# Nanobody mutations at the surface of HPr

The starting design is a nanobody (VHH) modelled against the helices and neighbouring loops of the bacterial phosphocarrier protein HPr.

Target sequence: MTEQTRTVLITNRRGLHARASAKFVTLASTQPCEVRVAKDGSTVTGTSIMGLMMLGAAMGDTITISAAGDGADVTVEALAALVEAKFGED

Starting design: EVQLVESGGGVVQPGGSLRLSCAASGFTGIIDIMYWYRQAAGIERELIASIYEFGTAYYVDSVKGRFTISRDNSENTMYLQMNSLRAEDTGLYYCAAMILERGRFALYWGQGTLVTVSS

Structure prediction before any mutation:
């Protein structure tokens, strides 16, 4: 079982706030494998809005997205794309 | 009920072009993100491009420079212009949309349109 990871920079002005976290959770919840998100030694499930917000990821911070199992590579790519597109906001 | 309807698939020779469309209807909220996915036989469905409400676009490396995603918010329609098509582009192309209604996001899928690239 191969784990896939992507480390991405947070570049939207409000960081991983409630609306950005909701978009992340919505996308992650449709993926075929379990998603986790890590920052500064803390790891949370990618399907918890409160968990994502508690990471405290602000503009300029990095987070690591990971998934394992079938479809992990396409899963982390899709979620990294959302982050790299600034969650569709400034 | 939310409906996403893809069109424009067909058979084309290598090096050719196709333009796909996805029309969205049946909702009262906002389409935040629209996606194109594709699925080749025996392979998991993969993201190939996405476009956000105000036009920011993302592409996976295998299609950069060849495919262009666009959207017309007044018609709730997304397009995928596919140029320089290769045999490995053959597959079922799905539209998906992340729609915000009443403060909640949900992801919806179309049924797919078939693209075949062969001599």

In the binder's CDR1, D32 forms a salt bridge with target K23. CDR3 residues M98, F105 and L107 cover the target's helical stretch from R19 to T30. Framework L47 and CDR2 residues Y52 and Y58 meet a second target patch, from E77 to G88.

All structures and binding effects here are computed, not measured. Each trial mutates the incumbent, the best design so far.

## Trial 1: Y to H at position 58

Q: Binder Y58 rests on target A81 and hydrogen-bonds to E77. What does histidine do here?

A: Predicted binding is about the same, so Y58 stays. H58 still meets target A81 and bonds to E84 instead, plausibly an even trade.

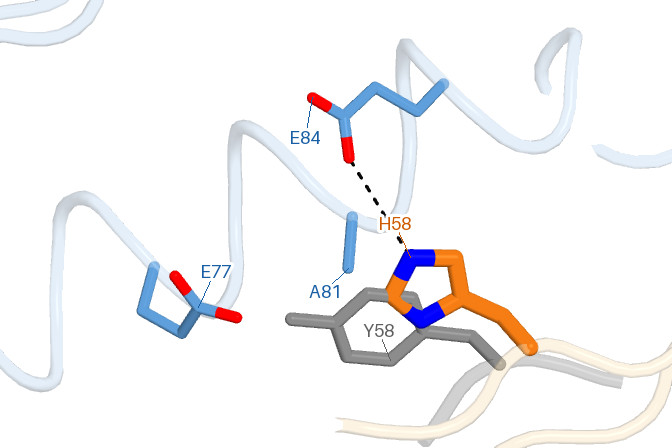
Y (gray) to H (orange) at position 58, with target E77, A81 and E84 in blue. Throughout, dashed lines are the polar contacts of just the one model drawn; the text counts only contacts that most of the models share.

## Trial 2: T to R at position 56

Q: Binder T56, in CDR2, only grazes target A85. How does arginine compare?

A: Predicted binding is stronger, and R56 joins the incumbent. It lies against target A85 and K86 and hydrogen-bonds to the backbone of A85 and E89. These gains apparently outweigh K86's nearby positive charge and the loss of binder Y58's bond to target E77.

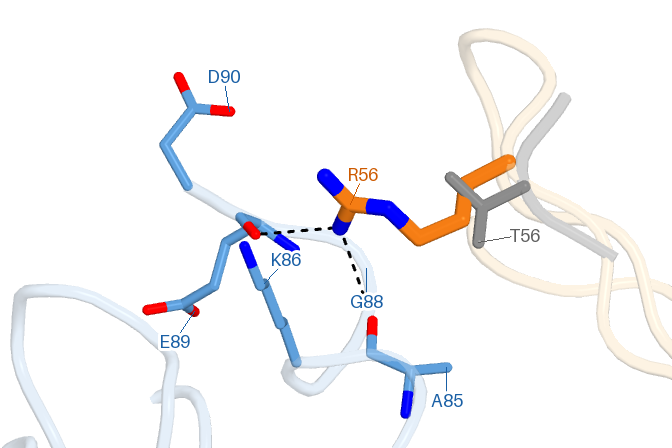
T to R at position 56, with target A85, K86 and E89.

## Trial 3: Y to K at position 58

Q: Binder Y58 now simply rests on target A81. What follows from substituting lysine?

A: Predicted binding is far weaker, and Y58 stays. No reliable pose emerges, though a charge may be costly beside the target's nonpolar A81.

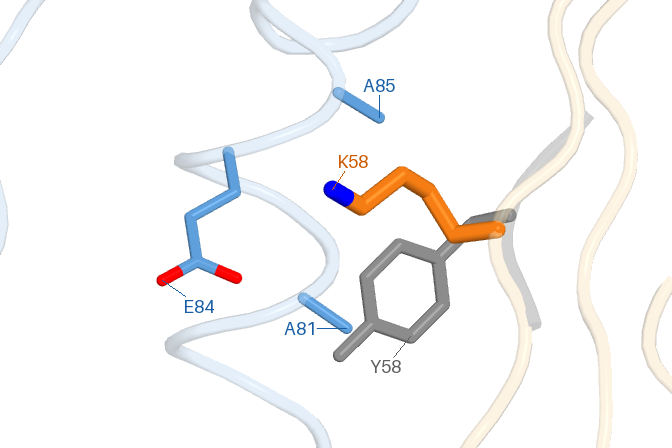
Y to K at position 58, with target A81, E84 and A85.

## Trial 4: L to E at position 107

Q: Binder L107 sits against target T30. How does glutamate fare?

A: Much weaker predicted binding leaves the incumbent standing. The variant cannot be placed confidently; partly burying a charge where leucine sat is a plausible penalty.

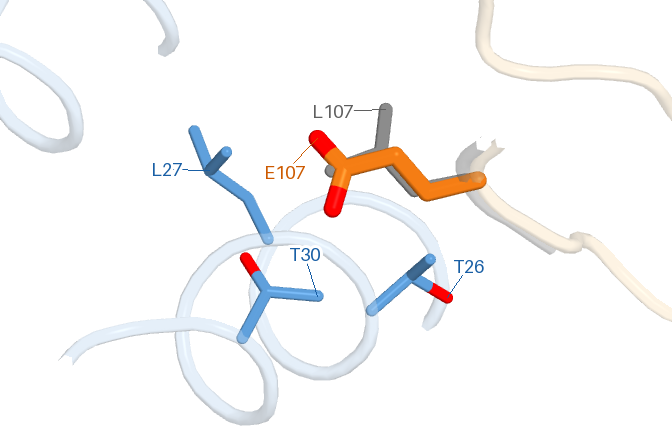
L to E at position 107, overlaid on the incumbent's pose, with target T26, L27 and T30.

## Trial 5: A to N at position 106

Q: Binder A106, in CDR3, brushes target T26. Does a larger, polar asparagine matter?

A: Predicted binding is essentially unchanged, and A106 remains. N106 makes the same marginal contact, suggesting that neither side chain contributes much.

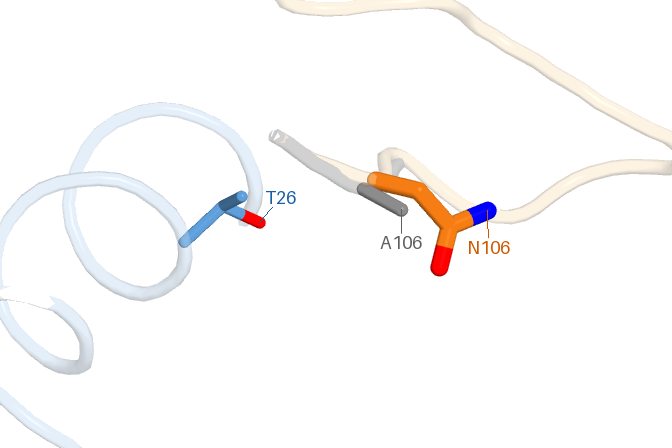
A to N at position 106, with target T26.

## Trial 6: R to Y at position 56

Q: Binder R56 touches target A85 and K86 and bonds to the backbone of A85 and E89. What does tyrosine bring?

A: Predicted binding becomes far weaker, so R56 stays. Y56 touches only target A85. Binder Y52 loses target F87, although binder Y58 regains its bond to target E77. The missing backbone bonds probably account for much of the drop.

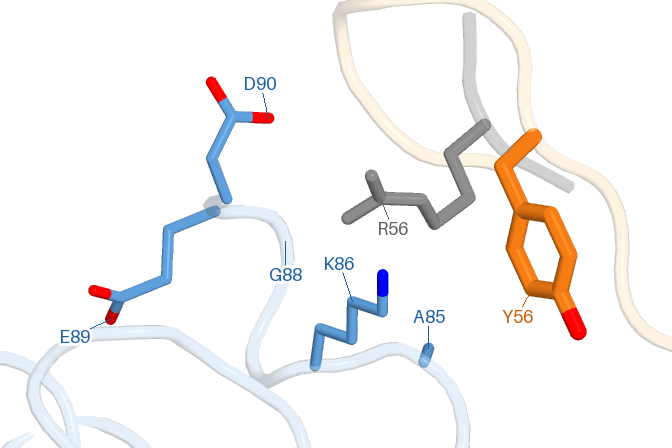
R to Y at position 56, with target A85, K86 and E89.

## Trial 7: F to L at position 105

Q: Binder F105 lies across target R19, A22, K23 and T26. What happens with leucine, also hydrophobic?

A: The variant's predicted binding is far weaker, and F105 is retained. The new pose is uncertain, but leucine may be too small to replace the ring's broad face on this helix.

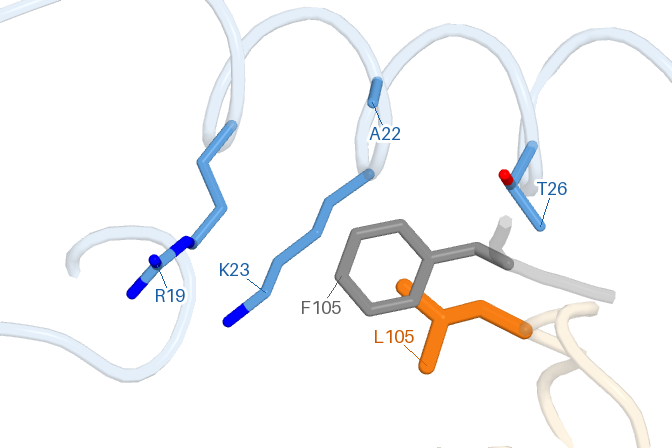
F to L at position 105, with target R19, A22, K23 and T26.

## Trial 8: R to S at position 56

Q: Binder R56 reaches the target backbone at A85 and E89. How does serine, another hydrogen-bond donor, compare?

A: Serine gives much weaker predicted binding, so R56 remains. There is no dependable pose to inspect, but serine is probably too short to make those bonds.

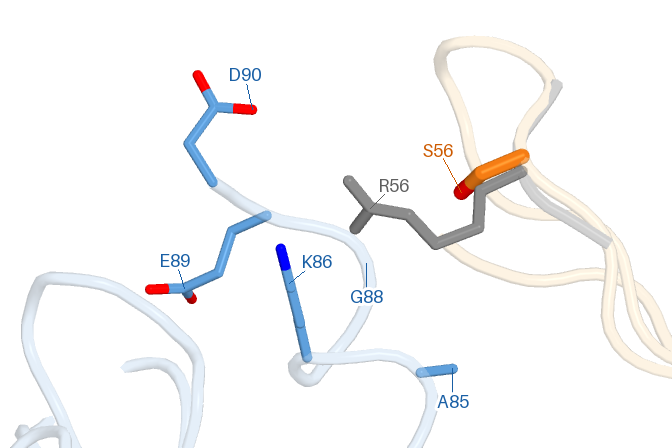
R to S at position 56, with target A85, K86 and E89.

## Trial 9: Y to G at position 58

Q: Binder Y58 contacts target A81. What does removing its side chain do?

A: Predicted binding holds about level, and the incumbent keeps Y58. G58 makes no lasting target contact, and binder R56 loses touch with target K86. The ring appears dispensable.

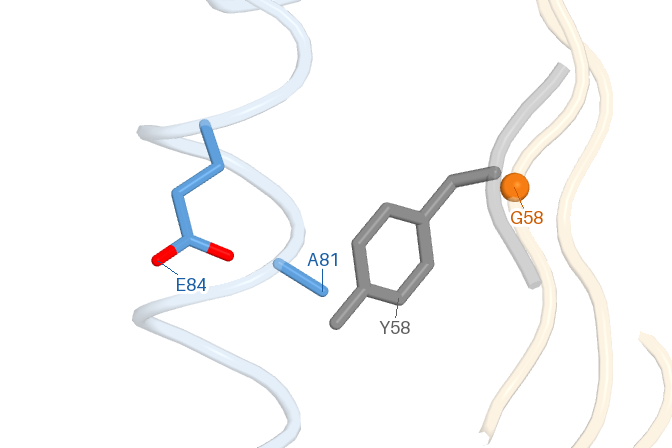
Y to G at position 58, with target A81 and E84.

## Trial 10: L to M at position 107

Q: Binder L107 meets target T30. What is the effect of methionine?

A: Stronger predicted binding brings M107 into the incumbent. It touches target T26 as well as T30, suggesting that a longer, flexible nonpolar chain fits this helix better.

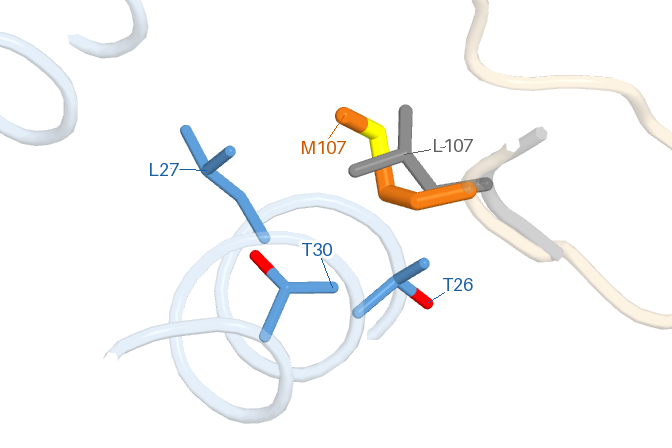
L to M at position 107, with target T26, L27 and T30.

## Trial 11: A to T at position 57

Q: Binder A57, in CDR2, has no persistent contact with HPr. Does threonine change anything?

A: Predicted binding is stronger, and T57 is carried forward. It also lacks persistent contact with the target, so the contacts do not explain the gain.

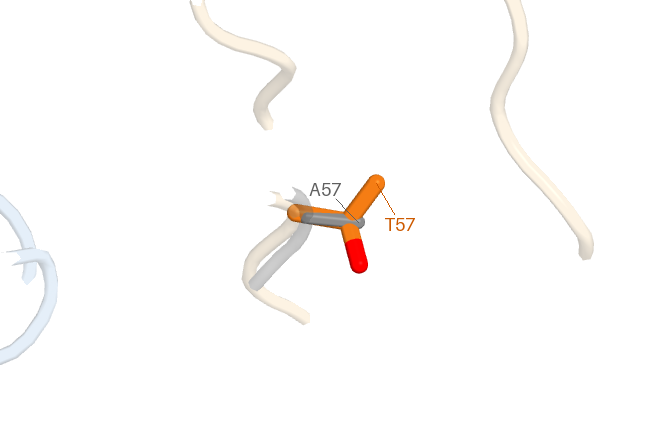
A to T at position 57, with no target residue near enough to draw.

## Trial 12: Y to E at position 58

Q: Binder Y58 still leans on target A81. How does a negative charge fare?

A: With glutamate, predicted binding is far weaker; Y58 stays. E58 meets target A85 instead, binder E44 gains target G71, and binder D32 loses its packing against target K23. Repulsion from target E77 and E84 may shift the binder. Given lysine's result, either charge seems unwelcome.

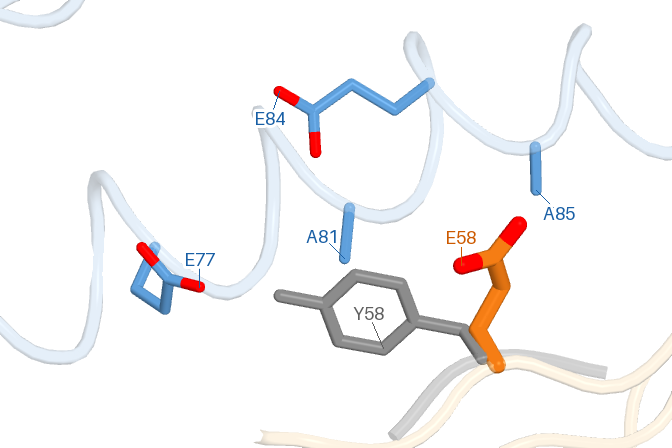
Y to E at position 58, with target E77, A81, E84 and A85.

## Trial 13: R to Y at position 56

Q: Binder R56 still bonds to the backbone of target A85 and E89. How does tyrosine fare now that the incumbent carries T57 and M107?

A: Again predicted binding is far weaker, and R56 stays. This time the pose is unresolved; the intervening mutations apparently cannot compensate for losing arginine.

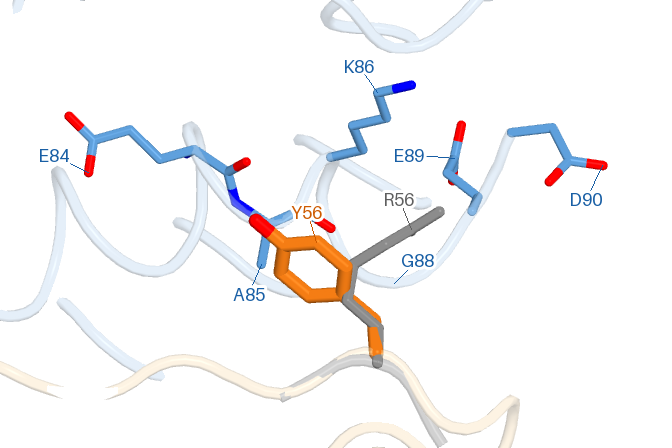
R to Y at position 56, overlaid on the incumbent's pose, with target A85, K86 and E89.

## Trial 14: M to L at position 107

Q: In this incumbent, M107 rests only on target T30. What does returning to leucine do?

A: Predicted binding is weaker, so M107 is kept. L107 also meets target T30, leaving the difference unexplained by contacts. Methionine's advantage may therefore not depend on reaching target T26.

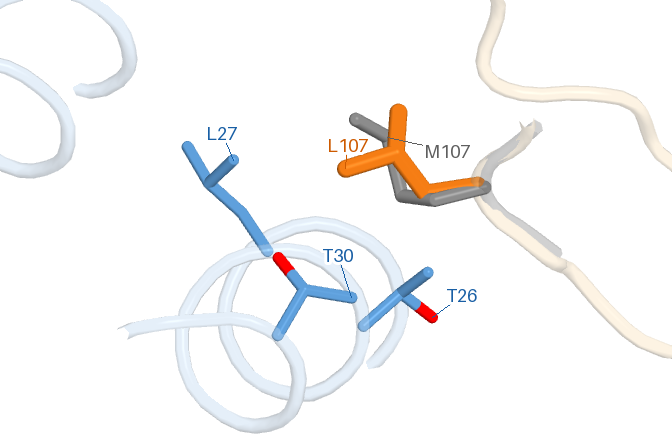
M to L at position 107, with target T26, L27 and T30.

## Trial 15: Y to M at position 52

Q: Binder Y52 nestles among target L82, A85, F87 and G88. How does flexible methionine compare?

A: It makes predicted binding far weaker, and Y52 remains. M52 keeps only target G88, probably because a slender chain cannot cover the ring's hydrophobic patch.

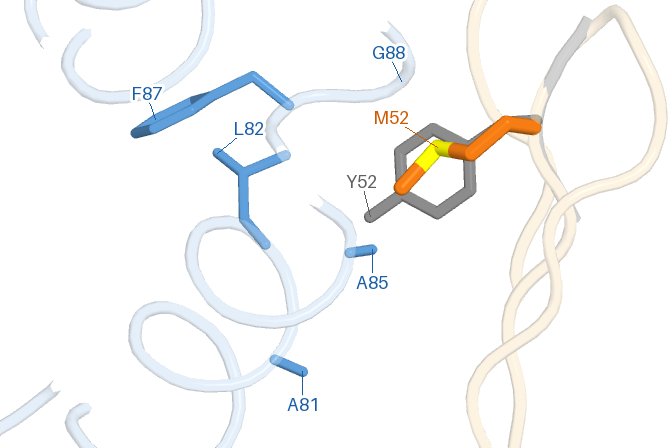
Y to M at position 52, with target L82, A85, F87 and G88.

## Trial 16: Y to W at position 52

Q: With binder Y52 against target L82, A85, F87 and G88, what does a larger aromatic do?

A: Predicted binding is much weaker, so the incumbent stands. W52 loses target L82, and binder D32 loses its packing against target K23. Binder R56 gains a salt bridge to target D90 but gives up K86 and the A85 backbone bond. The extra bulk likely disturbs the surrounding fit.

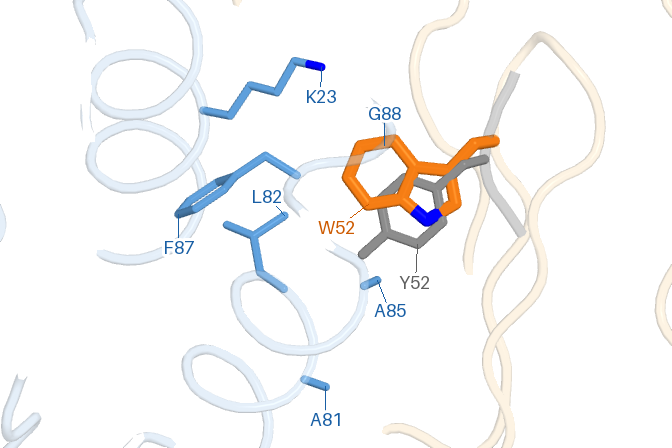
Y to W at position 52, with target K23, L82, A85, F87 and G88.

## The final design and what HPr asks of a binder

The best design combines T to R at position 56, A to T at position 57 and L to M at position 107. Its predicted binding is far stronger than the starting design's, and its interface is modelled with confidence.

Final sequence: EVQLVESGGGVVQPGGSLRLSCAASGFTGIIDIMYWYRQAAGIERELIASIYEFGRTYYVDSVKGRFTISRDNSENTMYLQMNSLRAEDTGLYYCAAMILERGRFAMYWGQGTLVTVSS

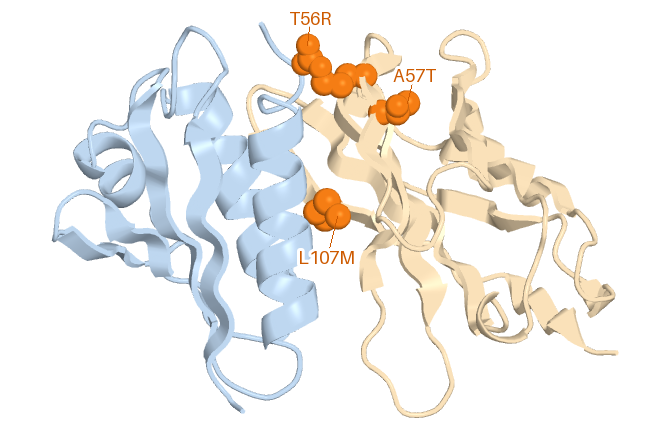
The final complex, with HPr pale blue, the binder pale orange and side chains that differ from the start as orange spheres.

Along the target helix from R19 to T30, the predictions favor binder F105's aromatic ring and a flexible, nonpolar M107. Binder D32 pairs with target K23, and binder M98 covers target K23, T26 and L27, though neither is varied here. Framework E44 and E46, also untested, touch target P32 and V74 respectively.

Near the target's C-terminus, the predictions favor binder Y52, sized for the hydrophobic patch, and binder R56, long enough to donate hydrogen bonds to the target backbone. Threonine is preferred to alanine at binder position 57 for reasons unclear. Position 58 tolerates tyrosine, histidine or glycine, and 106 alanine or asparagine.

On the binder, the predictions argue against lysine or glutamate at 58, glutamate at 107, leucine at 105, serine or tyrosine at 56, and methionine or tryptophan at 52.